A proline in a surface helix, flanked by a valine-bearing loop and two isoleucines, marks the site on this target, a nucleotidyltransferase domain-containing protein from Bacteroidota. The binder is an 87-residue minibinder. Nothing here is measured in the laboratory: structures and binding outcomes alike are computed.

Target sequence: MNIVETVKKEINKISANNDVILFGSRARGDHKRESDWDFLILLGKDAISKKEKKEIRERLYEIELATDQVISSIIHTKSEWEKRAVTPIYQIIKEQGFRA

Starting binder: MIYEKEYLKEDEVKKVLKEAIKSTYKAQGMKAKNPDEQVELIINVLKEDPDLEIELYFNDGYYVDYFKFDKDKDLFIVEPDLRFRNR

The predicted pose of the binder on its target:
Amino acid sequence: MNIVETVKKEINKISANNDVILFGSRARGDHKRESDWDFLILLGKDAISKKEKKEIRERLYEIELATDQVISSIIHTKSEWEKRAVTPIYQIIKEQGFRA
Amino acid sequence: MIYEKEYLKEDEVKKVLKEAIKSTYKAQGMKAKNPDEQVELIINVLKEDPDLEIELYFNDGYYVDYFKFDKDKDLFIVEPDLRFRNR
């Protein structure tokens, strides 16, 4: 099972206008076998409800169970993400991230 | 370890921000080029938008703290994400 492709497909079911970006050691290629899969998930909408975040987290958990992998995620709207441009994590993902 | 919301003066929150910035880059095998400048940029963004709460990461992403400016108190609010503290 391709985790990156599977995550993108599940997010597409929630919002067609999205970005799913792999970052961290799996994106750099220096990961260990037990390393997390780190995703930035951006939705092209004005706000994300608590219920929607929970739904995304539940779908990711089902993927974890199916793959015996750990998924870590950062979830924002595209506009909320841009407010974080001053942060290290934004700059790191811009440099090393891979869009799914 | 922080287990609840704390209110910090600007000089206090700068130290926490600098630690978070350095920790985030170190976790990616990188070194912060100008952490003092980045601290100032983050402070300014938080002051300009008191409704904004931003997360910063520590210890390879295992710890998360949220940062916000309380305009009425002229203090910064730092709140740990207890889900990460209990993992």
């Amino acid at each position: 099972m391709n985790i990156v492709e599977t995550v993108k497909k599940e997010i597409n079911k929630i919002s067609a206008n999205n970005d799913v970006i792999l970052f961290g050691s799996r994106a750099r290629g220096d990961h260990k076998r037990e390393s997390d899969w780190d995703f930035l998930i951006l939705l092209g909408k004005d706000a994300i409800s608590k219920k929607e975040k929970k739904e995304i987290r539940e779908r990711l958990y089902e993927i974890e169970l199916a793959t015996d992998q750990v998924i870590s995620s950062i979830i924002h709207t595209k506009s909320e993400w841009e407010k974080r441009a001053v942060t290290p994590i934004y700059q790191i993902i811009k440099e090393q991230g891979f869009r799914a | 370890m922080i287990y609840e919301k704390e209110y910090l003066k600007e000089d206090e929150v700068k130290k926490v921000l600098k630690e978070a910035i350095k920790s985030t880059y170190k976790a990616q095998g990188m070194k912060a080029k100008n952490p003092d400048e980045q601290v100032e940029l983050i402070i300014n963004v938080l002051k300009e938008d008191p409704d904004l709460e931003i997360e910063l990461y520590f210890n390879d992403g295992y710890y998360v703290d949220y940062f916000k400016f309380d305009k009425d108190k002229d203090l910064f609010i730092v709140e740990p994400d207890l889900r990460f503290r209990n993992r």

The proline is target P88, and binder I21, T24, Y25 and Q38 surround it. The binder's second helix covers target V86, while its second strand runs past target R84 and H76. Each trial is compared with the parent, the best design so far, beginning with the starting binder.

## Trial 1

What does Y25E/L52E do, placing glutamates in the first helix and a loop?

Result: The predicted effect is negative. Binder Y25 rests on target P88 and I92 and hydrogen-bonds to Q91, whereas E25 makes no lasting contact. Binder E52 stays against target K83 and adds salt bridges to K83 and R84, which apparently cannot make up for the lost ring. The parent stays.

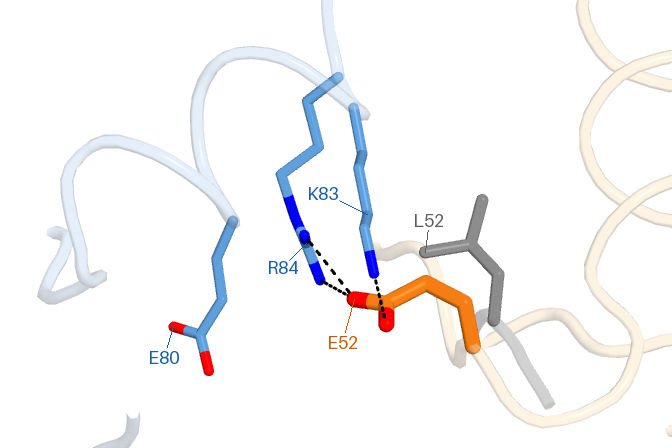
L52E beside target E80, K83 and R84, with the old side chain gray, the new one orange and target residues blue. These views use one predicted model apiece and draw its polar contacts as dashes; the text follows the consensus of the predictions, so the two can differ.

## Trial 2

How does T24I/L52Q fare, with a greasier first helix and a more polar loop?

Result: Predicted binding is about the same, so neither mutation is kept. Binder I24 meets target P88 as threonine does, while Q52 only grazes target K83 and R84. Elsewhere, binder D60 gains a salt bridge to target R28, but binder Y25 and E55 lose target I92 and H76, respectively. These changes may cancel.

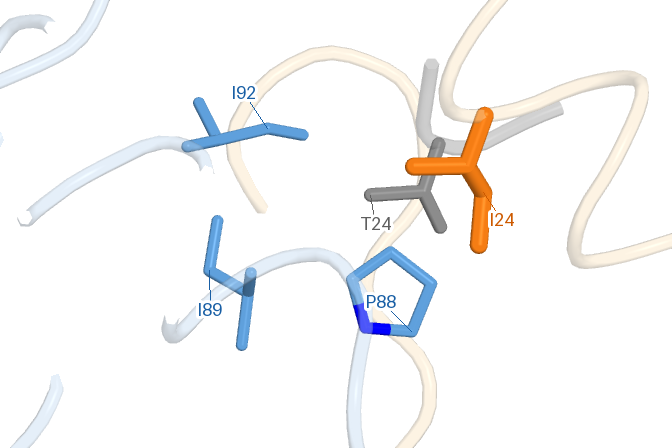
T24I near target P88, I89 and I92.

## Trial 3

What follows from I21V/I42W, which shrinks a side chain in the first helix and enlarges one in the second?

Result: This is a far poorer predicted binder. In the parent, I21 touches target P88 and I42 touches target V86. The mutant cannot be placed reliably on the target, so no contacts explain the loss, though crowding by tryptophan is one possibility.

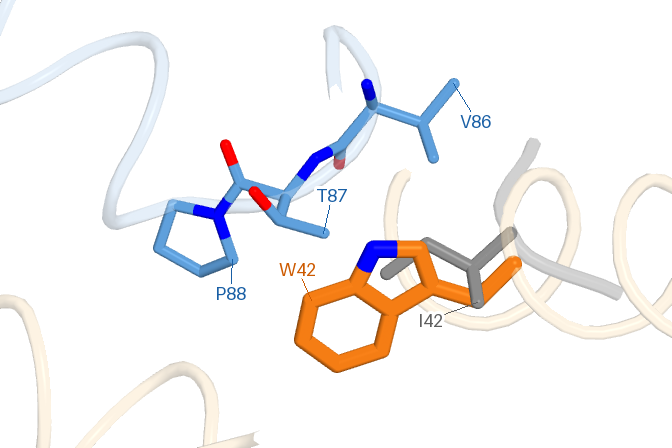
I42W with target V86, T87 and P88.

## Trial 4

How does Q38W/E55S, in the second helix and second strand, compare with the parent?

Result: It is strongly disfavored by the calculation. Binder W38 lies against target V86 and Q91, giving up glutamine's contact with P88 and its hydrogen bond to the V86 backbone. Binder S55 lacks glutamate's hydrogen bond to target H76 and salt bridge to R84. New packing seems a poor substitute for these polar links.

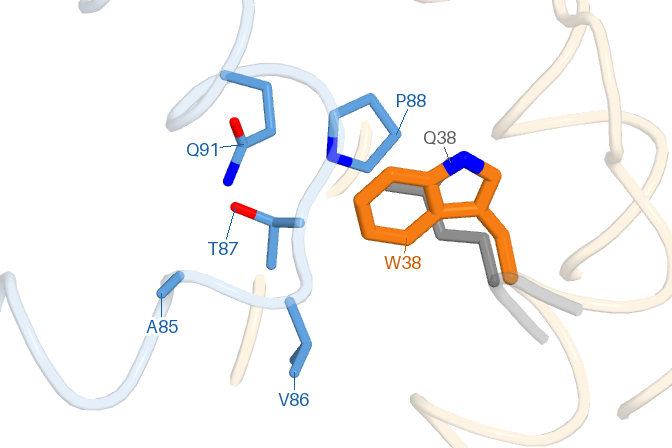
Q38W among target A85, V86, T87, P88 and Q91.

## Trial 5

What happens with I21W/E55W, tryptophans in the first helix and second strand?

Result: The design is predicted to bind much more weakly. Binder W21 reaches beyond target P88 to T87 and Q91. Binder W55 covers target H76, W81 and R84 but loses glutamate's polar bonds, and binder Q38 loses its hydrogen bond to target V86. The same links vanish in trial 4, which suggests that they matter.

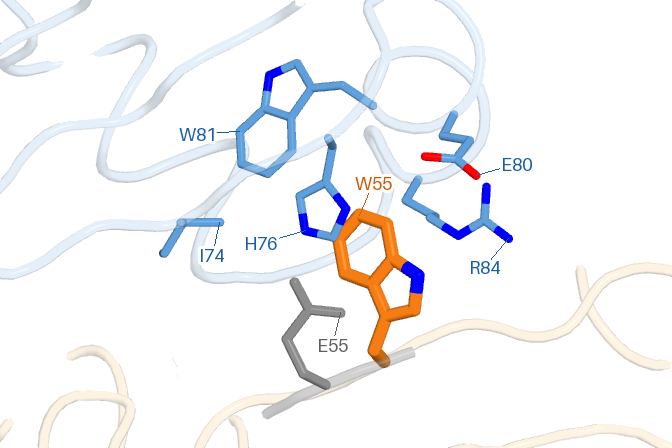
E55W with target I74, H76, E80, W81 and R84.

## Trial 6

What is the effect of M30D/L52E, which puts negative charges in two loops?

Result: The pair is expected to hurt. Binder M30 only brushes target I92 and E95, and aspartate there brings a like charge close to E95. Binder E52 again forms salt bridges with target K83 and R84, but the repulsion, or the loss of leucine, may outweigh them.

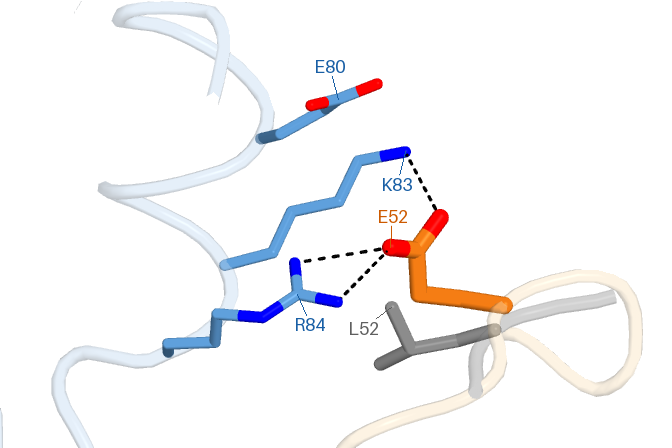
L52E alongside target E80, K83 and R84.

## Trial 7

Where does L41V/L52F lead, trimming one leucine in the second helix and making a loop leucine aromatic?

Result: It gives a poorer predicted binder. Binder V41 still touches target V86, and binder F52 extends from target K83 to R84. The contacts offer no clear explanation, although the shorter valine may fit less snugly.

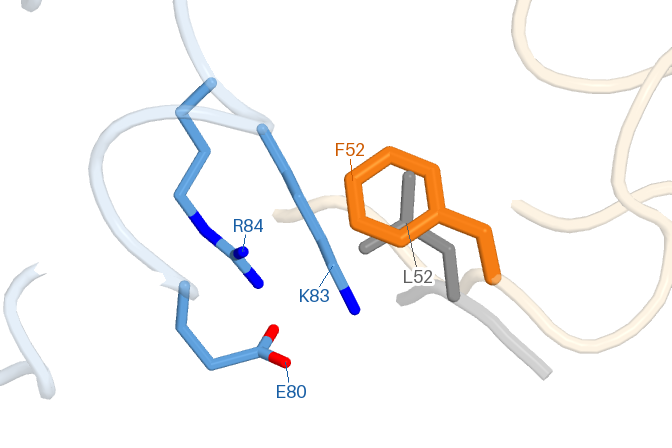
L52F near target E80, K83 and R84.

## Trial 8

What comes of I54L/D60G, which reshapes a second-strand side chain and removes one from the following loop?

Result: The design is predicted to bind more tightly and becomes the parent, carrying both mutations forward. Binder L54 lies against target R84 as isoleucine does, neither D60 nor G60 holds a steady contact, and binder L56 loses target T87. The contacts do not account for the gain. A better leucine fit or glycine's backbone freedom could contribute.

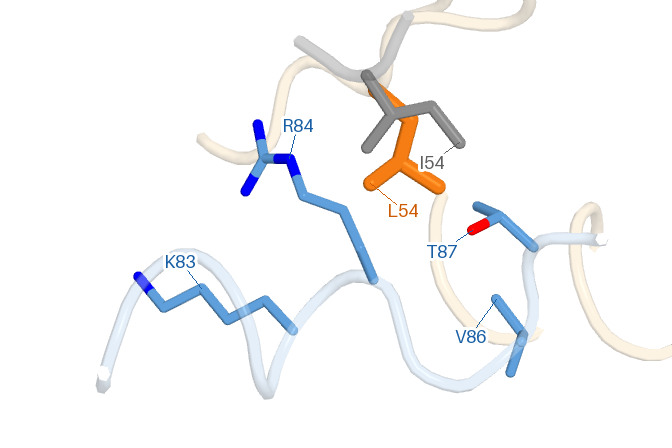
I54L with target K83, R84, V86 and T87.

## Trial 9

How does I42R/N86P fare, with a charge in the second helix and a proline near the binder's end?

Result: The predicted effect is strongly negative. Binder R42 still meets target V86 and adds T87, while binder P86 loses asparagine's contact with target R57. The binder shifts, gaining a salt bridge from its D49 to target K83 but losing the hydrogen bond from its Q38 to target V86. A long, charged side chain may suit that valine poorly.

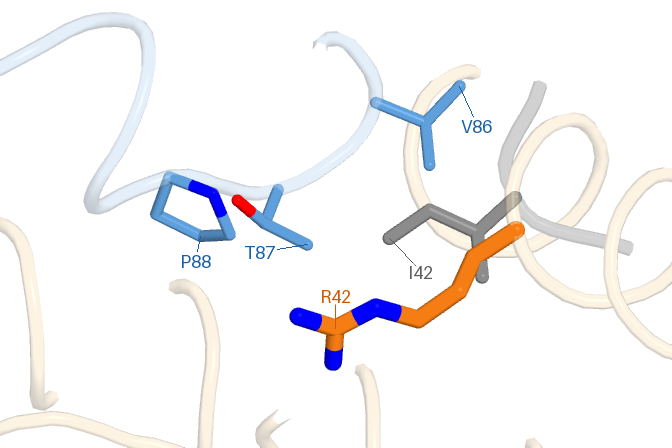
I42R beside target V86, T87 and P88.

## Trial 10

What does L52A/L54Y do, moving bulk from the loop to the second strand?

Result: It is expected to hurt badly. Binder A52 no longer reaches target K83, while binder Y54 spans target K83 and R84, and the binder moves on the target. The ring may be too large to sit where leucine does, though either mutation could be responsible.

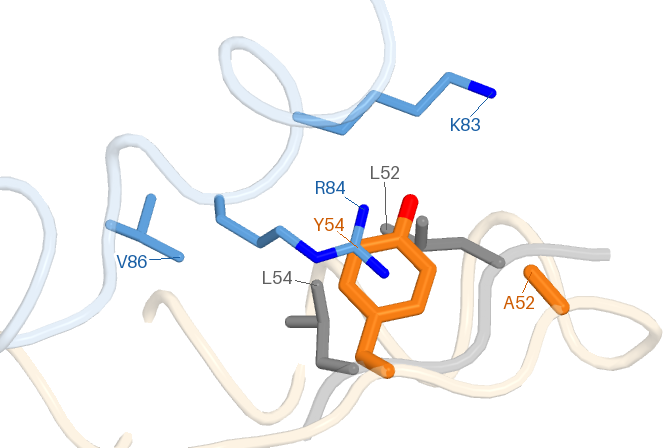
L54Y and L52A with target K83, R84 and V86.

## Trial 11

What about Y57K/R87N, in the second strand and at the binder's last residue?

Result: The calculation disfavors it. Binder Y57 rests on target I89, whereas K57 merely skims target F23, S72 and I74. Binder N87 loses arginine's salt bridge to target D38. Both the lost hydrophobic contact and the lost charge pair are plausible costs.

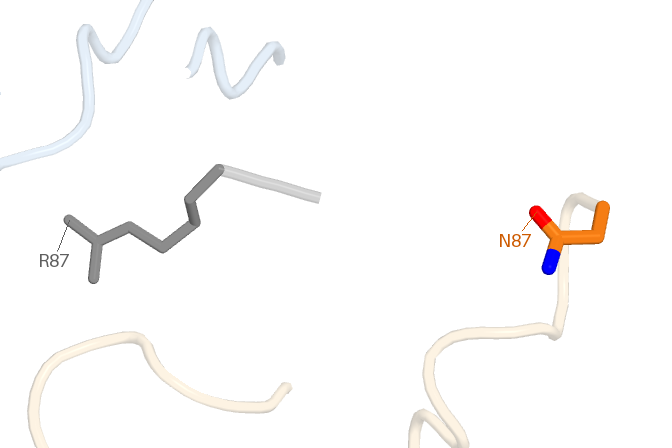
R87N, with the old binder laid onto the new pose and no target residue close enough to draw.

## Trial 12

How does N59E/G61L, in the loop after the second strand, compare with the parent?

Result: This is a better predicted binder, and both mutations join the parent. Binder G61 has no stable contact, but L61 settles onto target F23, S72 and I74. Position 59 holds no steady contact before or after. Burying this largely hydrophobic patch is the likely benefit, although the trial does not separate the two mutations.

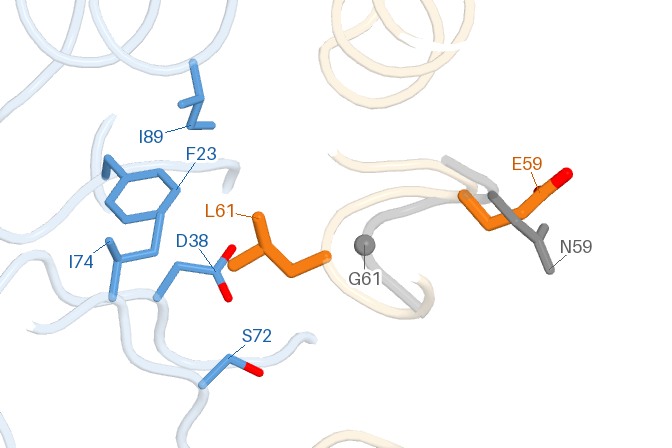
G61L and N59E with target F23, D38, S72, I74 and I89.

## Trial 13

What follows from Q28F/D72E, an aromatic ring in the first helix and a longer acid in a loop?

Result: The predicted effect is neutral, and the parent stays. Binder Q28 hydrogen-bonds to target R28 and touches I92. Its replacement covers target F23, G24, I89 and I92, with backbone hydrogen bonds to R28 and Q96. Binder position 72 has no steady contact either way. The wider packing may only repay the loss of glutamine's side-chain bond.

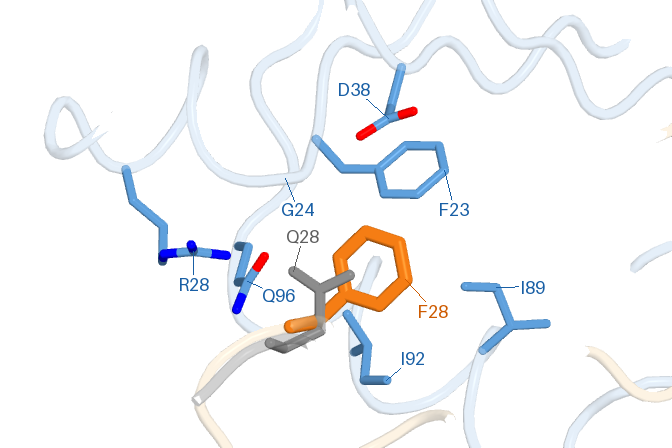
Q28F among target F23, G24, R28, D38, I89, I92 and Q96.

## Trial 14

What happens with Q28M/L56V, in the first helix and second strand?

Result: The mutant is predicted to bind more weakly. Binder M28 touches target F23 and I92, and backbone hydrogen bonds to R28 and Q96 replace glutamine's bond. Binder V56 loses leucine's faint contact with target P88, and binder T24 leaves target I89. Several small losses may add up.

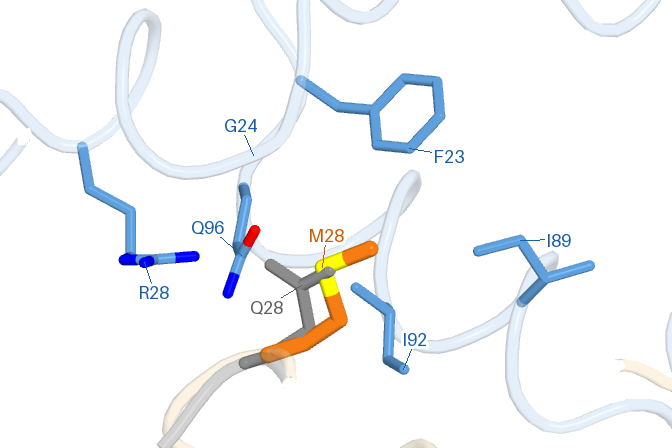
Q28M near target F23, G24, R28, I89, I92 and Q96.

## Trial 15

What is the effect of Y25F/L52E, which removes a hydroxyl from the first helix and adds a loop charge?

Result: The pair is disfavored by the calculation. Binder F25 keeps the packing against target P88 and I92 but cannot hydrogen-bond to Q91. Binder E52 now only grazes target K83, without salt bridges. The tyrosine hydroxyl may matter, but the lost leucine packing is an equally possible cause.

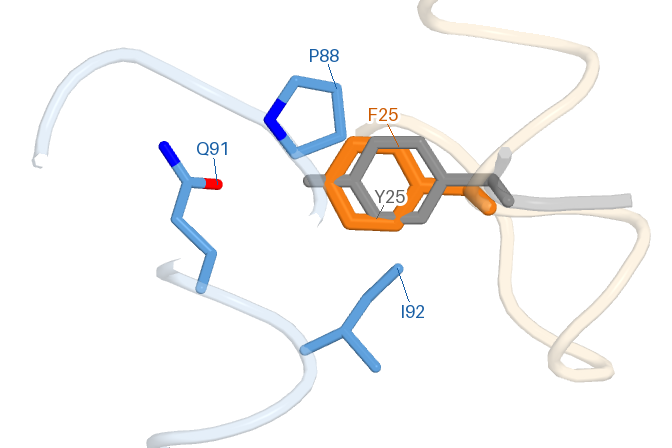
Y25F with target P88, Q91 and I92.

## Trial 16

How does Q28D/L52H fare, with an acid in the first helix and a histidine in the loop?

Result: Predicted binding is far weaker. Binder D28 forms a salt bridge with target R28 and still touches I92, and binder H52 stays against target K83. Binder T24 loses target I89, which hardly explains so large a drop. Aspartate's poor fit to helices and the cost of shedding its water may contribute.

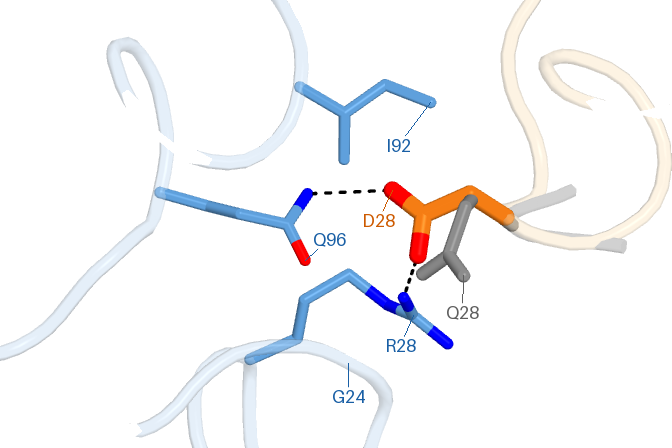
Q28D beside target G24, R28, I92 and Q96.

## Trial 17

What comes of Q28Y/L54E, a ring in the first helix and a charge in the second strand?

Result: This is a much poorer predicted binder. Binder Y28 makes the same contacts as F28 in trial 13, but E54 only brushes target H76 and R84, losing leucine's packing. Binder E53 loses its backbone hydrogen bond to target R84, and binder T24 and Y57 leave target I89 and I74, respectively. Since the similar F28 is tolerated, L54E is the likelier cause.

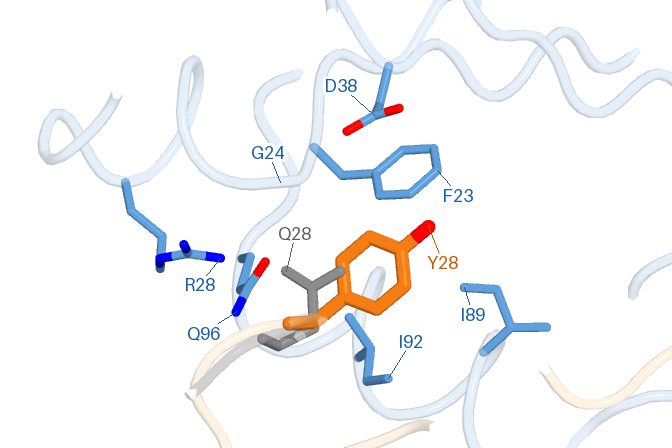
Q28Y among target F23, G24, R28, D38, I89, I92 and Q96.

## What the target wants

The best design overall comes from trial 12. It carries I54L/N59E/D60G/G61L and is predicted to bind more tightly than the start, with a confidently modelled interface.

Final binder: MIYEKEYLKEDEVKKVLKEAIKSTYKAQGMKAKNPDEQVELIINVLKEDPDLELELYFEGLYYVDYFKFDKDKDLFIVEPDLRFRNR

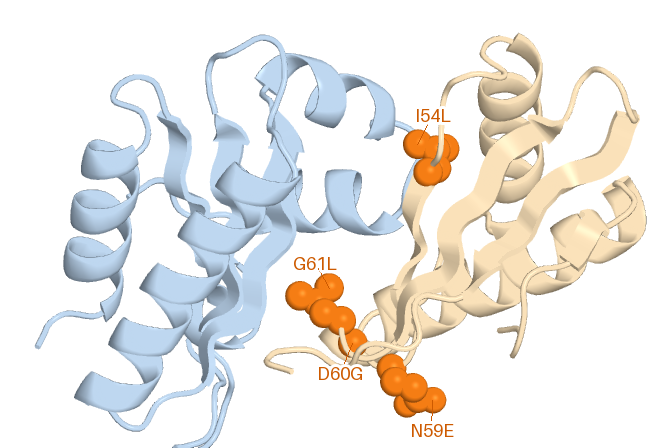
The final complex, with the target pale blue, the binder pale orange and side chains that differ from the start as orange spheres.

The predictions favor a hydrophobic cover over target P88 and V86, supplied by binder I21, T24 and Y25 at the proline and L41, I42 and V45 at the valine. They also favor medium aliphatic side chains at binder 52 and 54, against target K83 and R84, a tyrosine at 57 for target I74 and I89, and a leucine at 61, after a glycine, for target F23, S72 and I74.

The favored designs keep specific polar links as well: binder Y25 to target Q91, binder Q38 to the target V86 backbone, the binder E53 backbone to target R84, and binder E55 to target H76 and R84. Binder position 28 accepts glutamine or phenylalanine.

The calculations disfavor designs that trade the bonds of binder Q38 and E55 for bulk, put large side chains at 42 or 54, place charges at 25, 28, 42, 54 or 57, or bring an acid near target E95. Because every trial pairs two mutations, these position-by-position preferences remain inferences, and a new salt bridge or wider contact does not by itself ensure a better predicted binder.